# Mutating a nanobody against a Mucilaginibacter thioesterase

The starting design was a nanobody (VHH) set against the strands of a thioesterase from Mucilaginibacter. Structures and outcomes here were all computed rather than measured, so every statement about binding is a prediction from a modeled interface.

Target sequence, possibly one domain of the protein: MEELTICYEYDFALTVRKKNGRLYKNHHIGAIGISFSTALFDAYTILKKQKCEILAINHVKAKSIAFAFDKDGAAVKISLKDRPPVMPDDYEKELSRLPKKH

Starting nanobody: QVQLVESGGGLVQPGGSLRLSCVASGFTHSSYITNWFRQAPGKEREFVAGVIWFLEKEYYADSVKGRFTVSRDDAKNTVYLQMNSLKPEDTGVYYCKRFRVISDPELWGQGTQVTVSS

Backbone model:
């Protein structure tokens, strides 16, 4: 029996300070991870390259997914509608775990 | 505007090596799966190799196992296909296909030609 690795796809709605110094509410960015923390770190890494600072997590939509292989061997994403995604209890705690800006 | 661009193809002799690149630009979301395909004239497109990034899981068609390696450079948002010990049967146009998060359309590049000929 092949074991599927369950992952979570998140859509983060963030308050960010962009390169120009202005604040933008509900800046959306998506990420996939084996946990909320790993997905959030991936989103952080992308935004850091864009010189954007995350100030708050306003809202998160999520779903459970897995990766399967088709008959030709290529990986495809499938949605696990019957499996609720993992969500943190405290967004601010998760945000505090990100690397600090100097 | 997101674009995928394959590059690095060329003409090589059998036994030679090439490294292909798949670069995504205009990027607003992470890409977590990259699959490489190839198509020779008059043949159907076939899977070659791919990677699921955060699982560190690489996978290869039997015809290329041991000769091809997939890798990535996250800073450049680039996936590479290192092709060693090339054979005439590897000739074709190589395409990358990357899945993006959160309901984005599937993205294909324009392809890069690889020709292995003595």

Numbering is sequential along each chain and follows no antibody scheme.

The nanobody's I33, I52, F54 and Y59, with framework residues F37 and F47, covered a largely nonpolar target surface around F67, F69, A74 and A75. In CDR1, S30 and Y32 hydrogen-bonded to target D42, while CDR3 lay along target E9 to D11, G30 and A31. Each variant was built on and compared with the best design so far, called the reference.

## I52K

The nanobody's I52, in CDR2, packed against target F67 and A75. With lysine there, the variant ranked lower and was dropped. No reliable binding pose emerged, plausibly because a charge was poorly accommodated on this nonpolar patch.

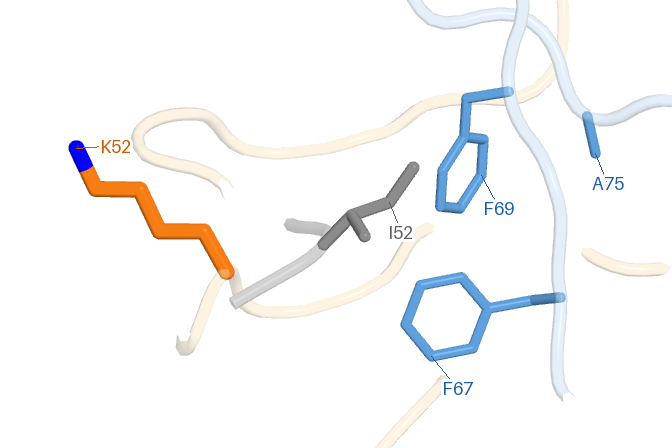
I52K near target F67, F69 and A75, with the old side chain in gray, the new one in orange and target residues in blue. These views use one predicted model apiece and draw its polar contacts as dashes; some don't hold up in repeat predictions, and the text doesn't count them.

## R100V

R100, in CDR3, had no consistent contact with the target. Changing it to valine improved predicted binding, and this variant became the reference.

The valine made no lasting contact either. Elsewhere, the nanobody's Y32 lost its hydrogen bond to target D42, and its L55 left target T5. The contacts did not explain the gain.

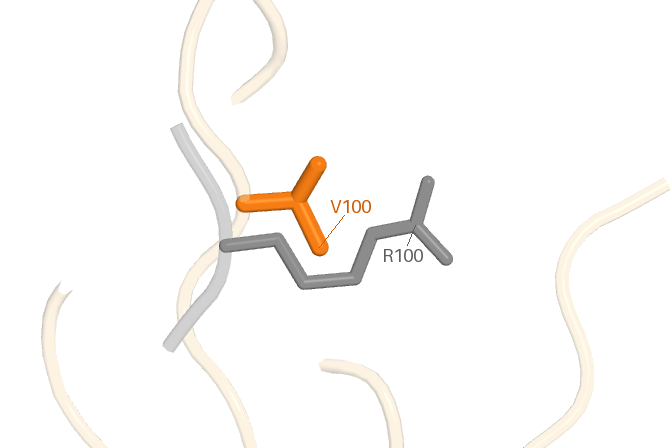
R100V, with no target residue close enough to be drawn.

## V101A

The neighboring V101 rested on target E9 and G30. The alanine variant ranked higher and was carried forward.

A101 sat against target G30, A31 and I32. The nanobody's F54 also gained target G33 and I34, and L55 returned to target T5. A smaller side chain may have let the binder settle closer to this strand.

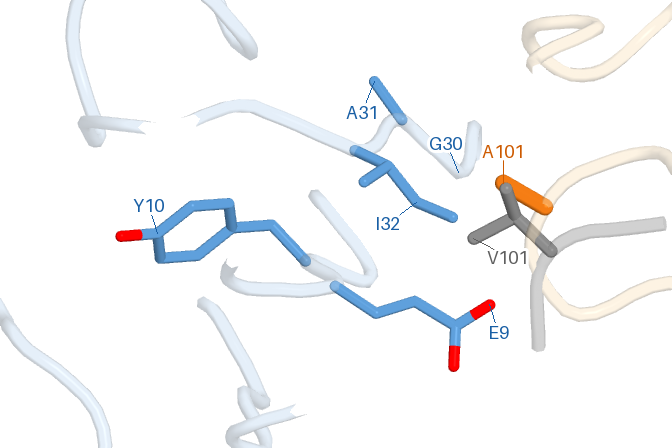
V101A beside target E9, Y10, G30, A31 and I32.

## H29S, F54V and F99I

In CDR1, H29 touched target I29 and G30 and hydrogen-bonded to the G30 backbone. F54 in CDR2 spread over target C7, I32, G33, I34 and F67, while F99 in CDR3 only grazed target A75. Replacing them with serine, valine and isoleucine, respectively, improved predicted binding, and all three mutations were kept.

S29 retained the bond to target G30, V54 contacted just F67, and I99 brushed K77. Trimming bulky rings may have eased the fit, but no single mutation could be credited.

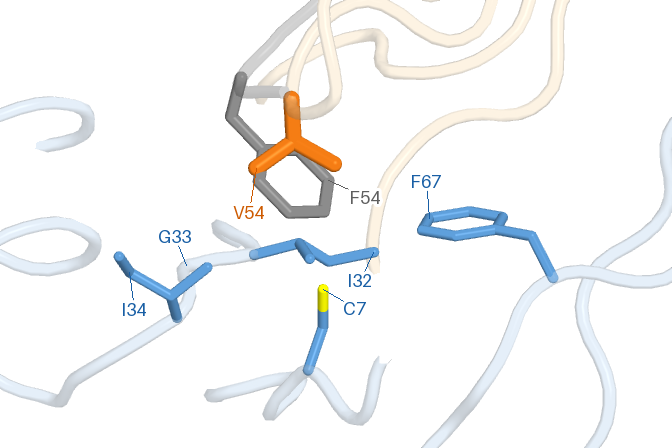
F54V beside target C7, I32, G33, I34 and F67.

## Y32I

The nanobody's Y32, in CDR1, packed against the target's I32. Isoleucine in its place ranked higher, giving a new reference.

The new side chain reached both I32 and F67 on the target. The nanobody's I33 also gained target K77, and V54 gained target I32. With the tyrosine's bond to D42 already gone, a compact hydrocarbon probably suited these nonpolar neighbors better.

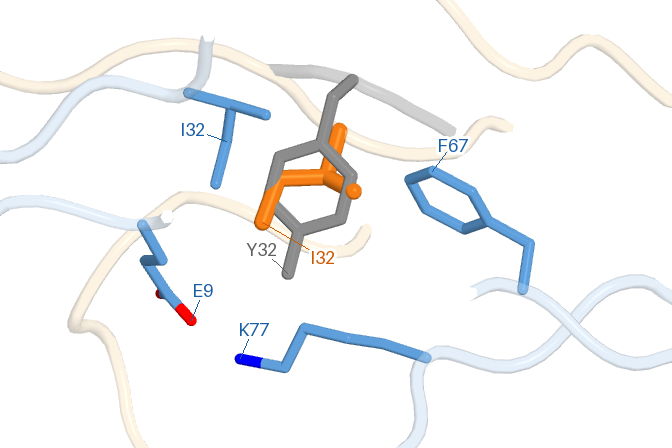
Y32I among target E9, I32, F67 and K77.

## I102F

I102, in CDR3, hydrogen-bonded through its backbone to target E9 and packed against D11, I29 and G30. Phenylalanine left predicted binding essentially unchanged, so the reference stayed.

The backbone bond survived, and the ring lay against target E9, Y10, D11 and K63. It seemed to trade one set of contacts for another of similar value.

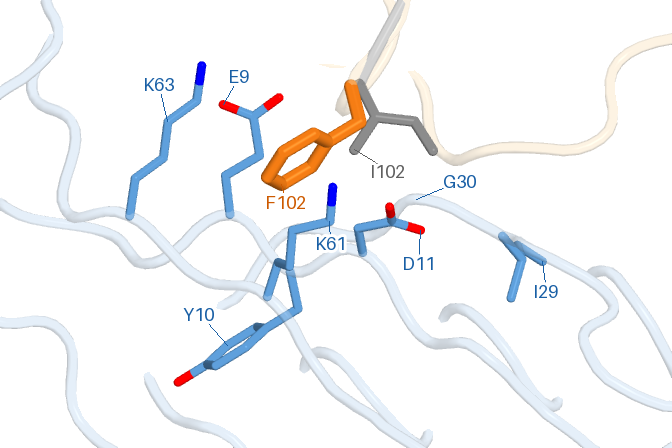
I102F with target E9, Y10, D11, I29, G30, K61 and K63.

## I52S

This variant put serine in place of the nanobody's I52, which still lay on target F67 and A75. It ranked far lower and was discarded.

As with lysine, the complex could not be modeled with confidence. A long charged residue and a small polar one had both fared poorly, suggesting that this spot depended on hydrophobic packing.

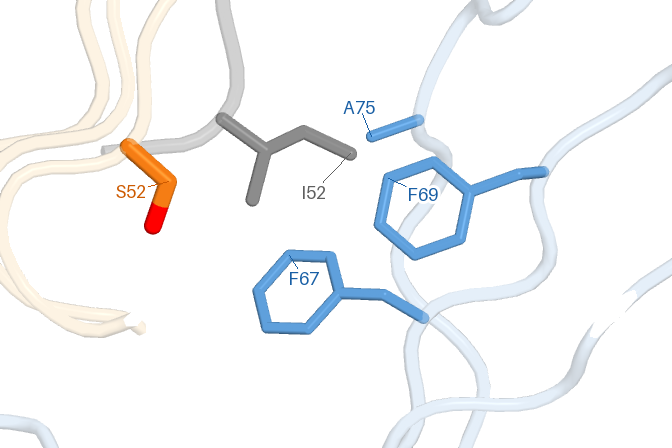
I52S near target F67, F69 and A75.

## S31T

S31, in CDR1, made no persistent target contact. The threonine variant ranked about level with the reference and was not kept.

T31 also stayed clear of the target, although the nanobody's I33 lost target K77. The extra methyl group apparently had little to interact with.

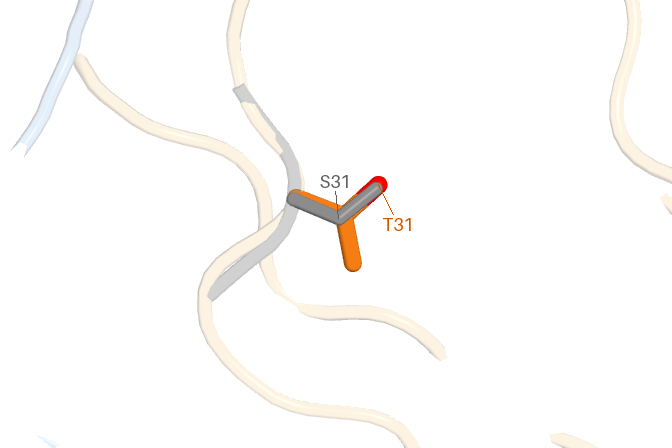
S31T, with no target residue near enough to appear.

## A101L

The nanobody's A101 sat on target G30 and A31. Leucine sharply reduced predicted binding, and alanine was retained.

L101 touched target G30, A31 and I32, but hydrogen bonds disappeared elsewhere: those from the nanobody's S29 and S30 to the target G30 backbone, and that from the backbone of framework D74 to target K49. Alanine had now outranked both valine and leucine, suggesting a tight space where bulk disturbed the neighboring loop.

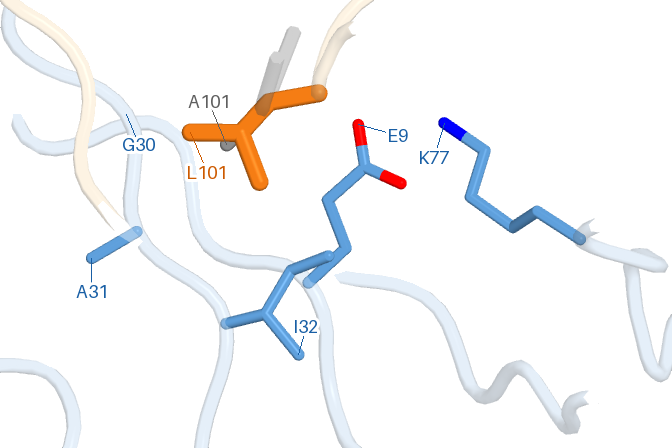
A101L beside target E9, G30, A31, I32 and K77.

## T28V

T28, in CDR1, made only glancing contact with target I29, G30, I46 and Q50. Predicted binding was about the same with valine, and the reference stood.

V28 still brushed target I46 and Q50. At such a peripheral position, exchanging a hydroxyl for a methyl probably mattered little.

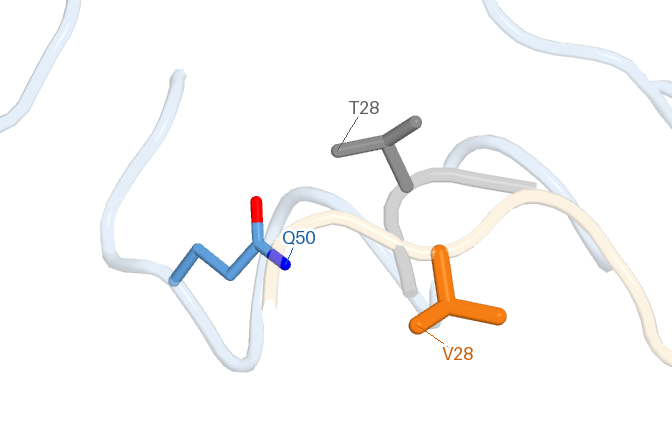
T28V near target Q50.

## I102L

Leucine replaced the nanobody's I102, which bonded to target E9 and touched D11, I29 and G30. The ranking hardly moved, so isoleucine stayed.

L102 kept the backbone bond and the contacts with target D11 and G30, while the nanobody's A101 lost target A31. The branching of this side chain seemed unimportant.

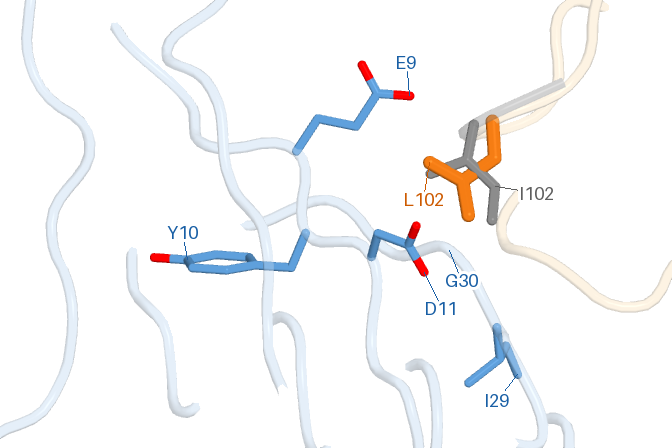
I102L with target E9, Y10, D11, I29 and G30.

## S31T, K57L and I102F

In the reference, S31 had no regular partner, K57 in CDR2 packed against target F69, and I102 lay by target E9, D11, I29 and G30. Mutating all three left predicted binding about unchanged, and none was adopted.

T31 grazed target I32, and L57 only skimmed F69. F102 kept the backbone bond while touching target E9, Y10, D11, K61 and K63, and the nanobody's I32 gained target E9. S31T and I102F had each been neutral alone, so K57L probably had little effect too, though it was not isolated.

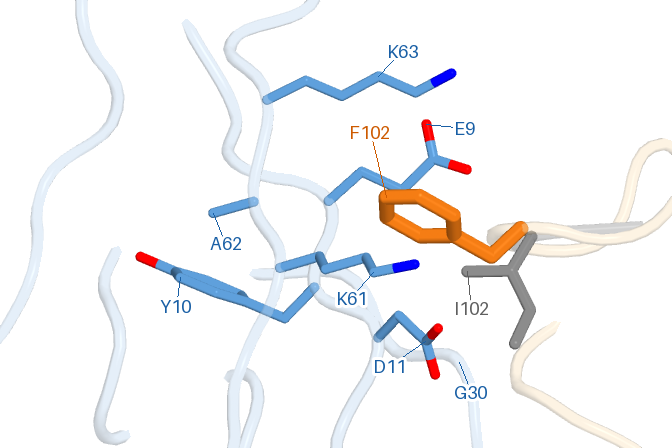
I102F in the combined variant, with target E9, Y10, D11, G30, K61, A62 and K63.

## S30N

The nanobody's S30 was hydrogen-bonded to the target G30 backbone through both its main chain and its side chain. It also touched target A31 and bonded to D42. Asparagine ranked lower and was set aside.

N30 kept the bond to target D42 and reached I46, but lost G30 and A31. Serine's small size likely allowed it to bridge the target's strand and helix.

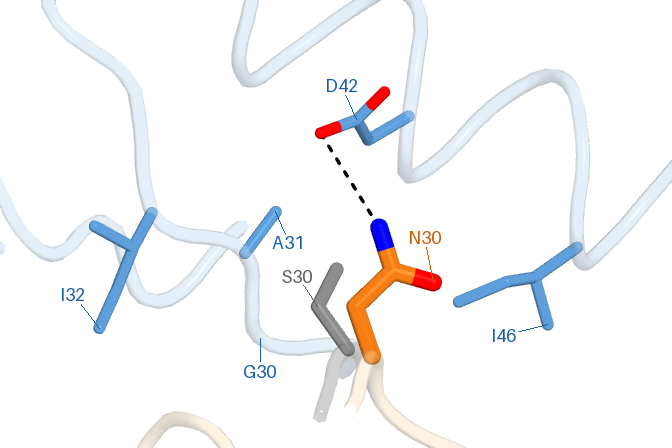
S30N among target G30, A31, I32, D42 and I46.

## I102N

Next came a polar replacement for I102, with its backbone bond to target E9 and packing on D11, I29 and G30. Asparagine ranked about the same, leaving the reference in place.

N102 held the E9 bond, added one to the target Y10 backbone, and touched D11 and G30. Every residue tried here preserved the main-chain bond, which may explain the tolerance.

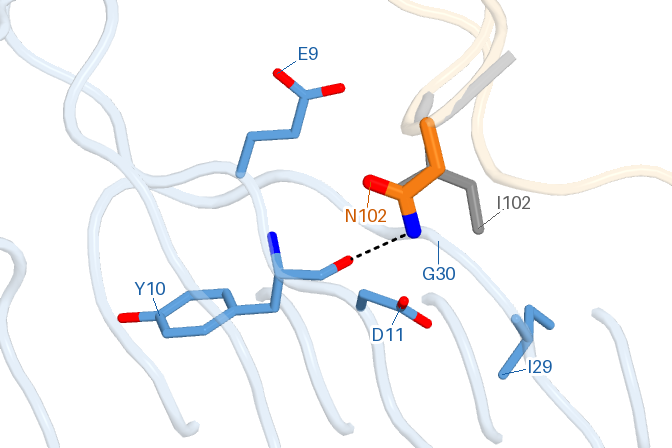
I102N beside target E9, Y10, D11, I29 and G30.

## S30T, Y59D and I102L

The nanobody's S30 linked target G30, A31 and D42, Y59 in CDR2 covered target F69, A74 and A75, and I102 adjoined target E9, D11, I29 and G30. With threonine, aspartate and leucine at these positions, predicted binding was greatly reduced, and the variant was dropped.

T30 lost the hydrogen bonds and merely grazed target I46, D59 kept only F69, and L102 held its bond to E9. Elsewhere, the nanobody's N35 gained packing with target A75 and I52 with F69, while V54 lost target I32.

Because I102L alone had been neutral, the likelier causes were the lost bonds at position 30, a charge replacing the ring at 59, or both.

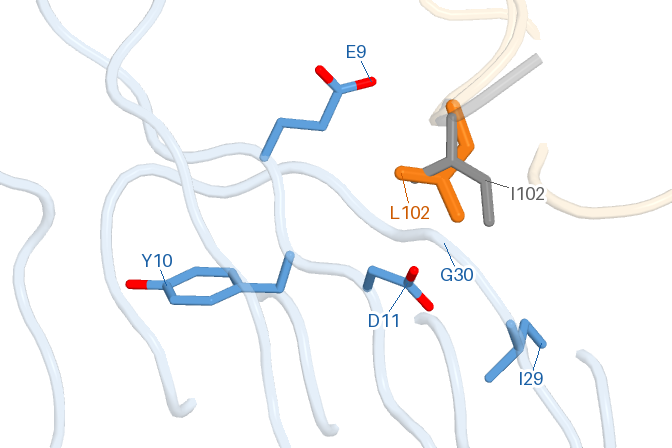
I102L in the combined variant, beside target E9, Y10, D11, I29 and G30.

## I33R

I33, in CDR1, nestled against target F67, A75, V76 and K77. The arginine variant ranked far lower and was not kept.

R33 still touched target F67 and A75 and hydrogen-bonded to the A75 backbone. The nanobody's L55 gained target C7, and I102 packed against E9. However, S29 lost its bond to target G30, S30 lost A31, and V54 lost F67. A long, positive side chain on a nonpolar patch near target K77 may have unsettled the surrounding fit.

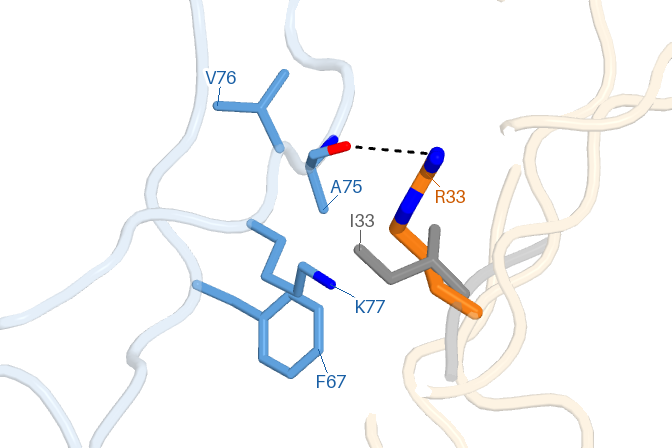
I33R against target F67, A75, V76 and K77.

## The resulting design

The best design was the reference established by Y32I, carrying H29S, Y32I, F54V, F99I, R100V and V101A. It ranked far higher than the start, and its interface was predicted with confidence.

Final nanobody: QVQLVESGGGLVQPGGSLRLSCVASGFTSSSIITNWFRQAPGKEREFVAGVIWVLEKEYYADSVKGRFTVSRDDAKNTVYLQMNSLKPEDTGVYYCKRIVAISDPELWGQGTQVTVSS

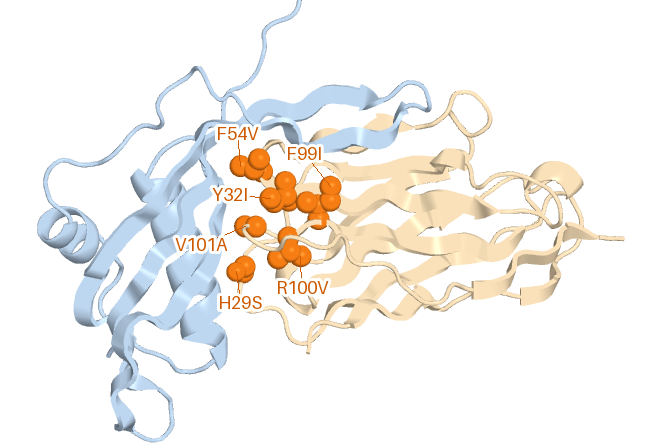
The whole final complex, with the target in pale blue, the nanobody in pale orange and side chains that differ from the start as orange spheres.

## What this target wants from a binder

The predictions favored hydrophobic side chains around target F67 and A75, particularly isoleucine at binder positions 32, 33 and 52. The binder's V54, L55 and Y59 extended that cover, while N35, F37 and F47 met target A74, though none of these was tested alone.

Near target G30 and A31, the predictions favored small residues: serine at binder position 30 for its hydrogen bonds to target G30 and D42, and alanine at 101 for a close fit. Binder position 102 kept its backbone bond to target E9 with varied side chains, and 28 and 31 tolerated conservative changes.

The changes to avoid, by these predictions, were charged or polar residues at binder position 52, arginine at 33, and extra bulk at 30 or 101, even where the new side chain made contacts of its own.